User: A helical glutamate on the META domain-containing protein from Shewanella meets both chains of this antibody Fv. What surrounds it?

Target: MIKHFLGAAAVIFSLSACQSHTAIDNSTSLIGSWHIESVLSEPTIDYSPAKLIFSENGQLNGNTSCNPFMGSYTFENNVLTLTPAGTTRKACIEALMTQEQKVMLAMPLVISASIAQGKLRLVDQNKKTIMVLSKLT

Starting Fv: VH: QVQLVQSGAEVKKPGASVKVSCKASGYDITYNYIHWVRQAPGQGLEWMGRILVALGITKYAPRLQDRVTMTRDTSTSTVYMELSSLRSEDTAVYYCARGDLSGRKEMDVWGQGTTVTVSS VL: DVVMTQSPLSLPVTLGQPASISCKSSQSLEYGDKYTFLNWFQQRPGQSPRRLIYKASKRDSGVPDRFSGSGSGTDFTLKISRVEAEDVGVYYCMQNIQAPLTFGQGTRLEIK

Predicted structure:
């Protein structure tokens, strides 16, 4: 009887450190509601309602800090594109209005996403962190 | 050690412009705002405006918005405040101060001040 | 514009005695029960302003514990439990709930 498989994959336990960083390889990981914890490396206001909601149909909704917004996203060839479109126009305190402007202008800078330390990171073309988000329950 | 270091004193004639610089060290200036606040001799503090350094977006006090311009150069960690059409009432010490949206760093660090004297 | 009114404007105090400075805003500085947009600054003679207190009551690092802030809504107080010679200067409250950011007129503290 001929020995057909000496494919001894020496399955060695890799003692590589546990990787806490996971690149997003499809849009399924994005689906859901995410609280915005930081924008352009500055923490958001403690009481901020700012969030992004990724829907399966490519819809992007949420709150930019004061106003709800609507828009769309695409995730193709590992490139994430966020396209904010419309908002309401109510007035809030200055800090929330300014953070809203910061969030709205930061979204187009995003080109990819990863999960790091249990949080969603949105980054630009140079791998600079644009936003950090945590999943909402 | 976070520091804001401003340009030196200026003497100007009415109708001229002045441009004051504010250079940051010890932190990334693009994380935050820079505010400008002035103080006329023997008087209180007046907020002039601020710049969101990363995006170059400004907000000015309504009393000054026609004459004040704030800009930045992120490569040198420097912001600028320019006040045009100077009047004798613009004689003051001009301060830069950092700030943030959370309020934890709102005007917690100030520059040394720049004296601007407007006289004929 | 939010008007900030301080009293007194001049405060002579005996060394070692307490001092109290009032600040009143023309509108509430509260955002719900989550944040109070009131700050206190000290300006010693010939120096830049220095922040003492933020969030109405939070002392900055390096500020002596003889300084305390209190109040809510529209009424705020800065207290110095025992005035020292180094406390001479002008004290300002400031609101940052909306632009333009506005300061009180200042309270000049002197040793009598």
């Amino acid at each position: 009887m001929i020995k057909h498989f000496l494919g001894a994959a020496a399955v060695i336990f890799s003692l590589s450190a546990c990787q806490s960083h996971t690149a997003i390889d499809n849009s399924t990981s994005l689906i859901g509601s995410w609280h915005i914890e930081s924008v352009l490396s500055e923490p958001t206001i403690d009481y901020s309602p700012a969030k992004l909601i990724f829907s399966e149909n490519g819809q992007l909704n949420g709150n930019t800090s004061c106003n709800p917004f609507m828009g769309s996203y695409t995730f193709e060839n590992n490139v994430l594109t966020l396209t904010p479109a419309g908002t309401t126009r109510k007035a809030c305190i200055e800090a929330l209005m300014t953070q809203e402007q910061k969030v709205m202008l930061a979204m187009p800078l995003v080109i990819s996403a990863s999960i790091a330390q249990g949080k969603l990171r949105l980054v630009d073309q140079n791998k600079k962190t644009i936003m950090v988000l945590s999943k909402l329950t | 050690q976070v520091q804001l270091v401003q340009s030196g004193a200026e003497v100007k004639k009415p109708g001229a412009s002045v441009k004051v610089s504010c250079k940051a060290s010890g932190y990334d200036i693009t994380y935050n705002y820079i505010h400008w606040v002035r103080q006329a001799p023997g008087q209180g503090l007046e907020w002039m405006g601020r710049i969101l350094v990363a995006l170059g977006i400004t907000k000015y006090a309504p009393r000054l918005q026609d004459r004040v311009t704030m800009t930045r150069d992120t490569s040198t960690s420097t912001v600028y405040m320019e006040l045009s059409s100077l009047r004798s009432e613009d004689t003051a010490v001009y301060y830069c101060a950092r700030g943030d949206l959370s309020g934890r760093k709102e005007m917690d660090v100030w520059g040394q001040g720049t004296t601007v004297t407007v006289s004929s | 514009d939010v008007v900030m009114t301080q009293s007194p404007l001049s405060l002579p105090v005996t060394l070692g005695q307490p001092a109290s400075i009032s600040c009143k805003s023309s509108q509430s500085l509260e955002y719900g029960d989550k944040y109070t947009f009131l700050n206190w600054f000290q300006q010693r003679p010939g120096q830049s302003p220095r922040r003492l207190i933020y969030k109405a009551s939070k002392r900055d690092s390096g500020v002596p514990d003889r300084f305390s802030g209190s109040g809510s809504g529209t009424d705020f107080t800065l207290k110095i439990s025992r005035v020292e010679a180094e406390d001479v200067g002008v004290y300002y409250c400031m609101q940052n709930i909306q632009a333009p950011l506005t300061f009180g007129q200042g309270t000049r503290l002197e040793i009598k």

Advisor: That glutamate, E94, forms salt bridges with heavy R50 and heavy K59 and a backbone hydrogen bond with light I97. Light-chain aromatics cover the target's Y47 and I93, while CDR-H2 lies against its K102 and L105. Numbering is sequential along each chain, and residues not marked heavy or light are the target's. All structures and binding changes here are predicted, not measured.

User: What do light K34M and A99K do?

Advisor: The design ranks far lower. In CDR-L1, light K34 rests against Y47, while light A99 in CDR-L3 grazes E94. The mutant cannot be placed reliably, so its contacts offer no explanation.

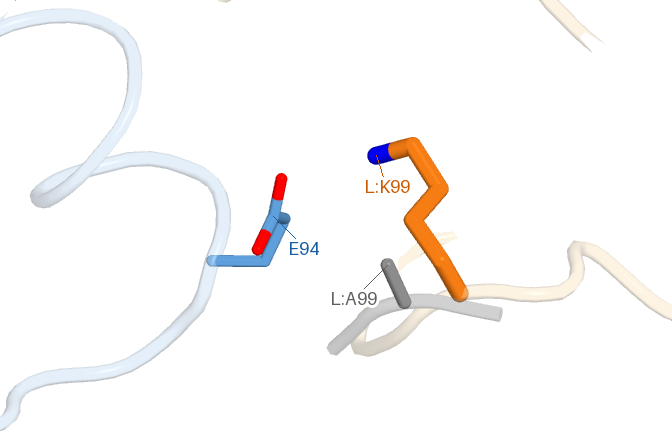
Light A99K beside target E94, with the old side chain gray, the new orange and the target blue. These views use one predicted model apiece and draw its polar contacts as dashes; a bond that most other predictions lack is treated as absent in the text.

User: And heavy R50N with light Y31E?

Advisor: The modelled interaction gets much weaker, with no dependable pose. Asparagine lacks the charge that pairs heavy R50 with E94, and glutamate seems a poor substitute for a ring touching Y47, I93 and L96. Either could be responsible.

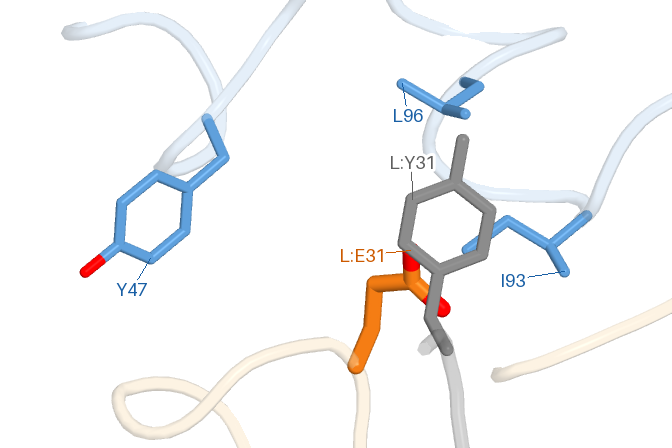
Light Y31E with target Y47, I93 and L96.

User: What about heavy N32D and L101I?

Advisor: The ranking hardly moves, so neither is kept. In CDR-H1, the aspartate gains a salt bridge to K102 but sits near negative E42, effects that may cancel. In CDR-H3, isoleucine keeps leucine's contacts with I45 and Q99 but loses its backbone hydrogen bond to E42.

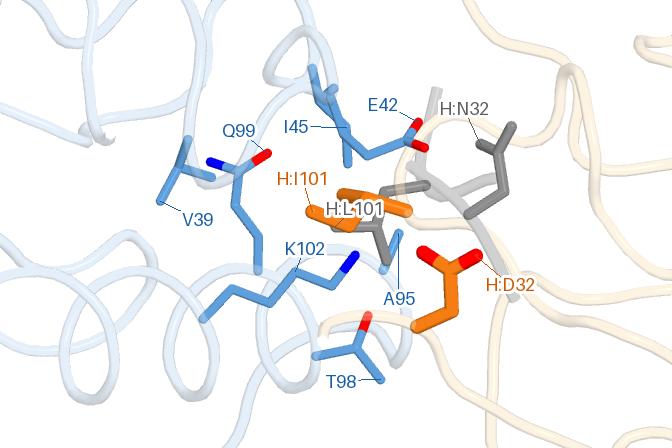
Heavy L101I and N32D with target E42, I45, Q99 and K102.

User: Light Y31V and F37Y?

Advisor: This ranks far below the start. Both original CDR-L1 rings touch Y47 and I93. Shrinking one and adding a hydroxyl to the other may spoil that fit, though the new pose is too uncertain to tell.

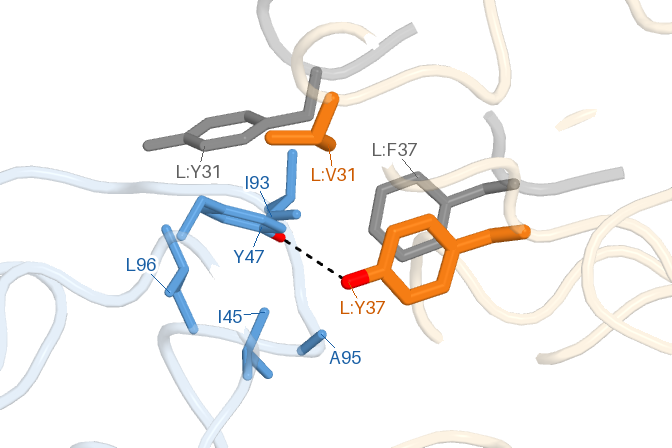
Light Y31V and F37Y with target Y47, I93 and L96.

User: How about heavy N32D with E106Y?

Advisor: The modelled interaction gets much stronger, making this the running best. Heavy 32 now grazes K102 instead of E42, and heavy 106 in CDR-H3 goes from no lasting contact to brushing E94. Those touches explain little, but the pose shifts, moving heavy Y31 from S41 onto L40, L105 and L109. Covering these leucines plausibly supplies the gain.

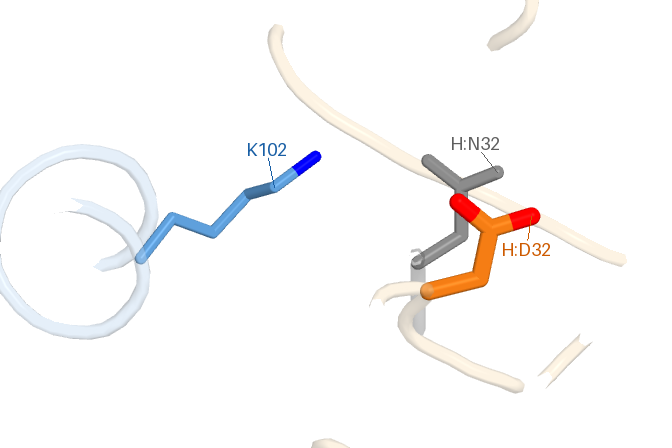
Heavy N32D near target K102, with the old binder laid onto the new pose.

User: Light K34N and Y35F?

Advisor: The design ranks level with the running best, which stays. Light 34 trades a salt bridge to D46 for a hydrogen bond, while light 35 keeps I45 and releases D46. The charge pair seems dispensable.

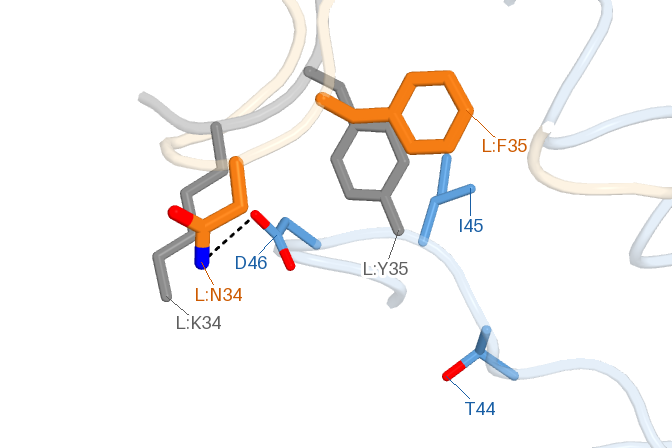
Light Y35F and K34N with target T44, I45 and D46.

User: What happens with heavy A54V and L55F?

Advisor: They rank much lower. Both original CDR-H2 residues touch L105. Phenylalanine also reaches L109, but valine loses contact and heavy Y31 leaves both leucines. The added bulk may displace that tyrosine.

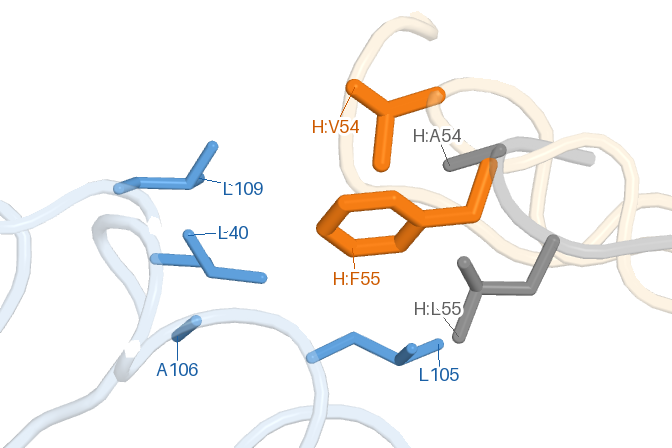
Heavy L55F and A54V with target L40, L105 and L109.

User: Heavy Y33F with L101I?

Advisor: This ranks higher, and both mutations carry forward. Without its hydroxyl, the CDR-H1 ring gives up hydrogen bonds to Q101 and the T98 backbone, yet lies against T98, Q101 and K102. Isoleucine exchanges E42 and T98 for I45 and A95. Better nonpolar packing may explain the gain, though neither mutation is isolated.

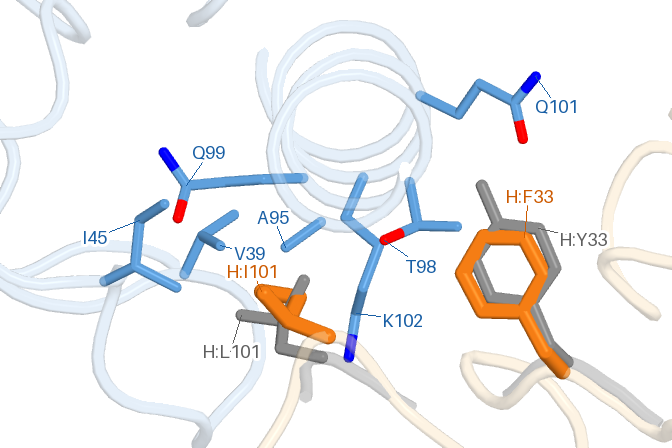
Heavy L101I and Y33F with target I45, A95, T98, Q101 and K102.

User: And heavy Y31I with F33N?

Advisor: A much weaker modelled interaction results. Heavy 31 loses the leucine patch and its backbone hydrogen bond to K102, and heavy 33 only skims T98 as the pose shifts. The smaller side chains probably cannot cover what the rings do.

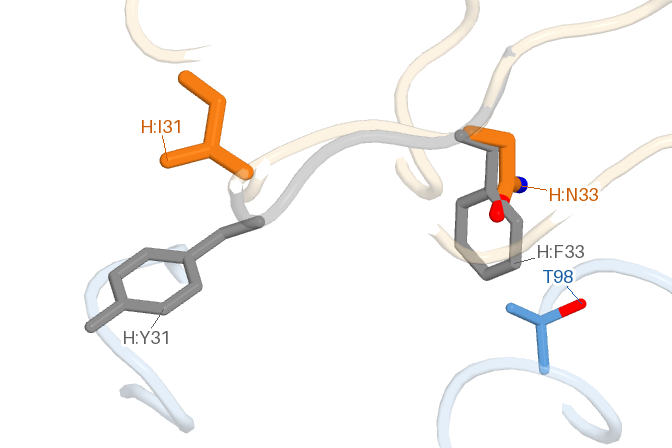
Heavy Y31I and F33N near target T98, with the old binder laid onto the new pose.

User: Heavy L55N and light Y35A?

Advisor: The design ranks higher and becomes the running best. Heavy 55 touches L105 either way, and light 35 has no lasting contact before or after. Light D33 gains a hydrogen bond to Y47, while heavy K105 loses its salt bridge to E42. The contacts give no clear reason for the improvement.

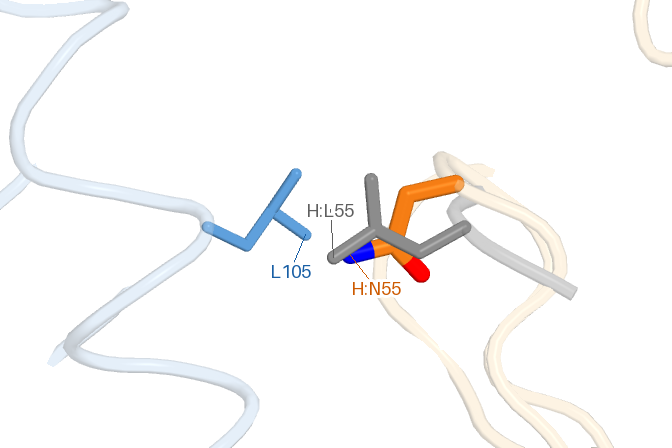
Heavy L55N beside target L105.

User: What of heavy L52F and light I97L?

Advisor: The modelled interaction is essentially unchanged, and neither is adopted. Phenylalanine adds K102 to leucine's contacts with Q101 and L105. Light 97 still touches I93 and bonds to E94, as one would expect of a bond between backbones.

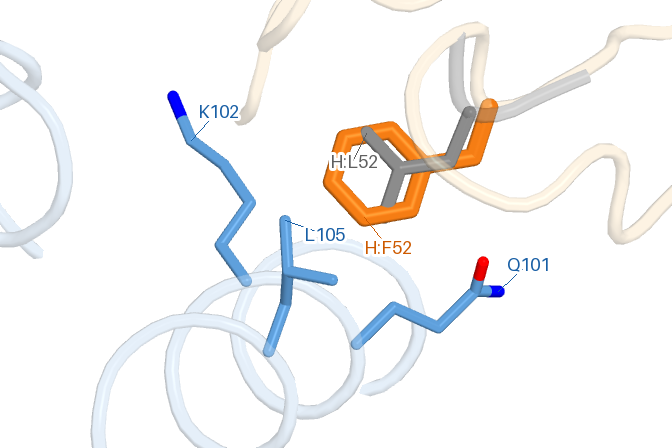
Heavy L52F with target Q101, K102 and L105.

User: Heavy D100G and I101L?

Advisor: They rank about the same, so the running best stands. Glycine removes a negative charge beside E42, with no evident net benefit. Leucine loses A95 but preserves the packing on E42, Q99 and K102 and the backbone hydrogen bond to E42.

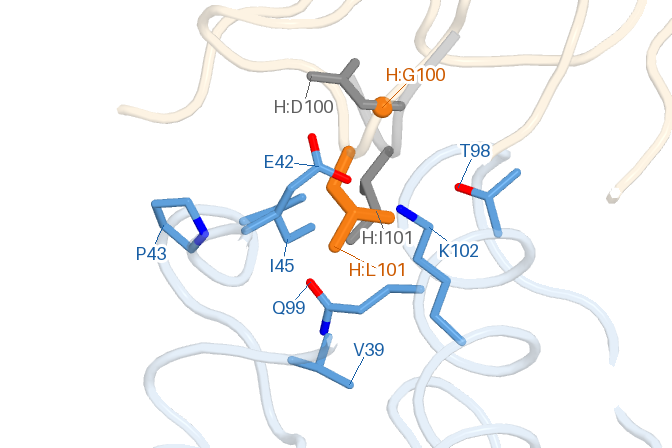
Heavy I101L and D100G with target E42, Q99 and K102.

User: How do heavy Y31L and I101T fare?

Advisor: The modelled interaction gets weaker. Of its leucine partners, heavy 31 retains only L40. The smaller, polar threonine leaves E42, Q99 and K102, touching E94 and A95. Lost packing at either position could account for it.

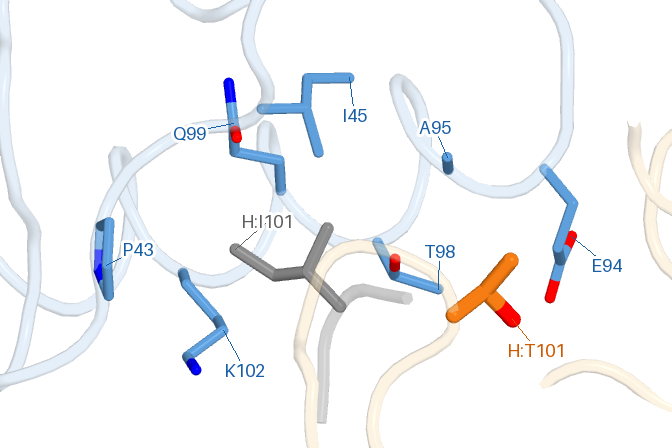
Heavy I101T with target E94, A95, Q99 and K102.

User: Heavy Y31D with I101L?

Advisor: This design ranks far lower. Aspartate keeps L40 and the backbone bond to K102 and adds a salt bridge to K128, but abandons L105 and L109. Heavy 101 swaps A95 for T98. Since leucine is tolerated there in other designs, putting charge in place of the ring is the likelier cause.

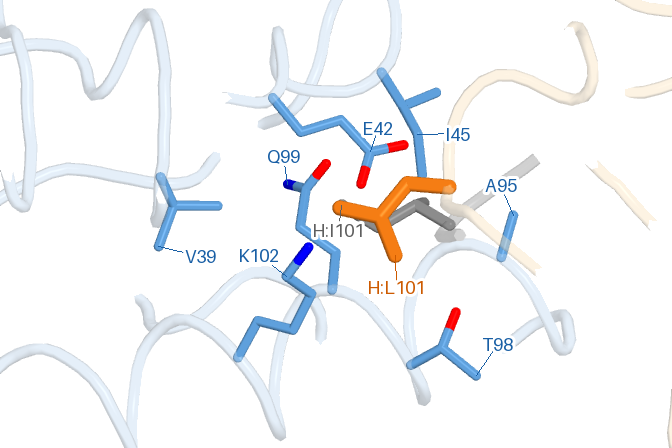
Heavy I101L with target E42, I45, A95 and T98.

User: And heavy R50G with I101L?

Advisor: The modelled interaction becomes far weaker. Glycine forfeits arginine's salt bridge to E94, packing on T98 and hydrogen bond to Q101, while leucine again swaps A95 for T98. Heavy K59 picks up E94 without rescuing the design, suggesting that arginine supplies more than charge.

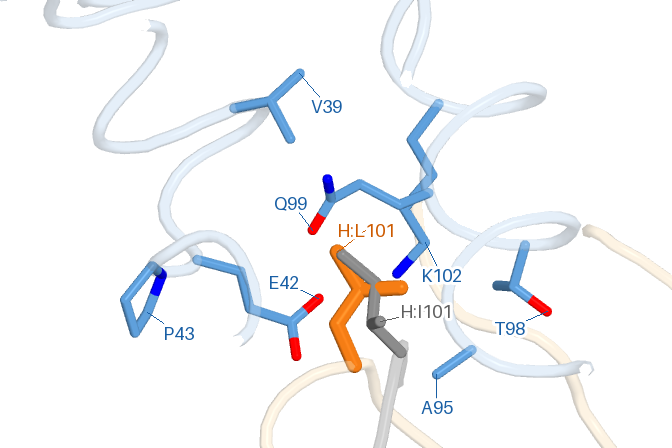
Heavy I101L with target E42, A95, T98 and K102.

User: Which design is best overall?

Advisor: The one with heavy N32D, Y33F, L55N, L101I and E106Y plus light Y35A. It ranks far higher than the start, and its interface is confidently predicted.

Its sequence: VH: QVQLVQSGAEVKKPGASVKVSCKASGYDITYDFIHWVRQAPGQGLEWMGRILVANGITKYAPRLQDRVTMTRDTSTSTVYMELSSLRSEDTAVYYCARGDISGRKYMDVWGQGTTVTVSS VL: DVVMTQSPLSLPVTLGQPASISCKSSQSLEYGDKATFLNWFQQRPGQSPRRLIYKASKRDSGVPDRFSGSGSGTDFTLKISRVEAEDVGVYYCMQNIQAPLTFGQGTRLEIK

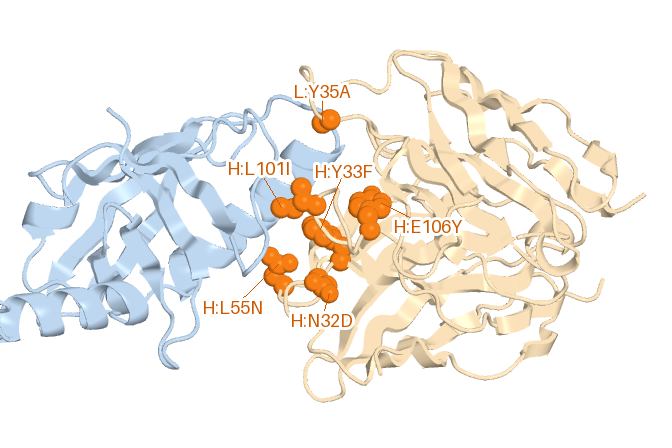
The final complex, with the target pale blue, the binder pale orange and side chains differing from the start as orange spheres.

User: What does this target want from a binder?

Advisor: The predictions favor aromatic cover around a charged anchor, though paired mutations make each role an inference. Tyrosine at heavy 31 spans L40, L105 and L109, phenylalanine at heavy 33 lies along T98, Q101 and K102, and arginine at heavy 50 holds E94. Isoleucine or leucine suits heavy 101, between E42 and Q99. Light Y31 and light F37 cover the I93 region, with isoleucine or leucine at light 97 bonding to the E94 backbone.

They disfavor replacing those rings with small or charged side chains, removing the arginine, and enlarging heavy 54 and 55 together. A salt bridge gained elsewhere is not expected to make up for lost central contacts.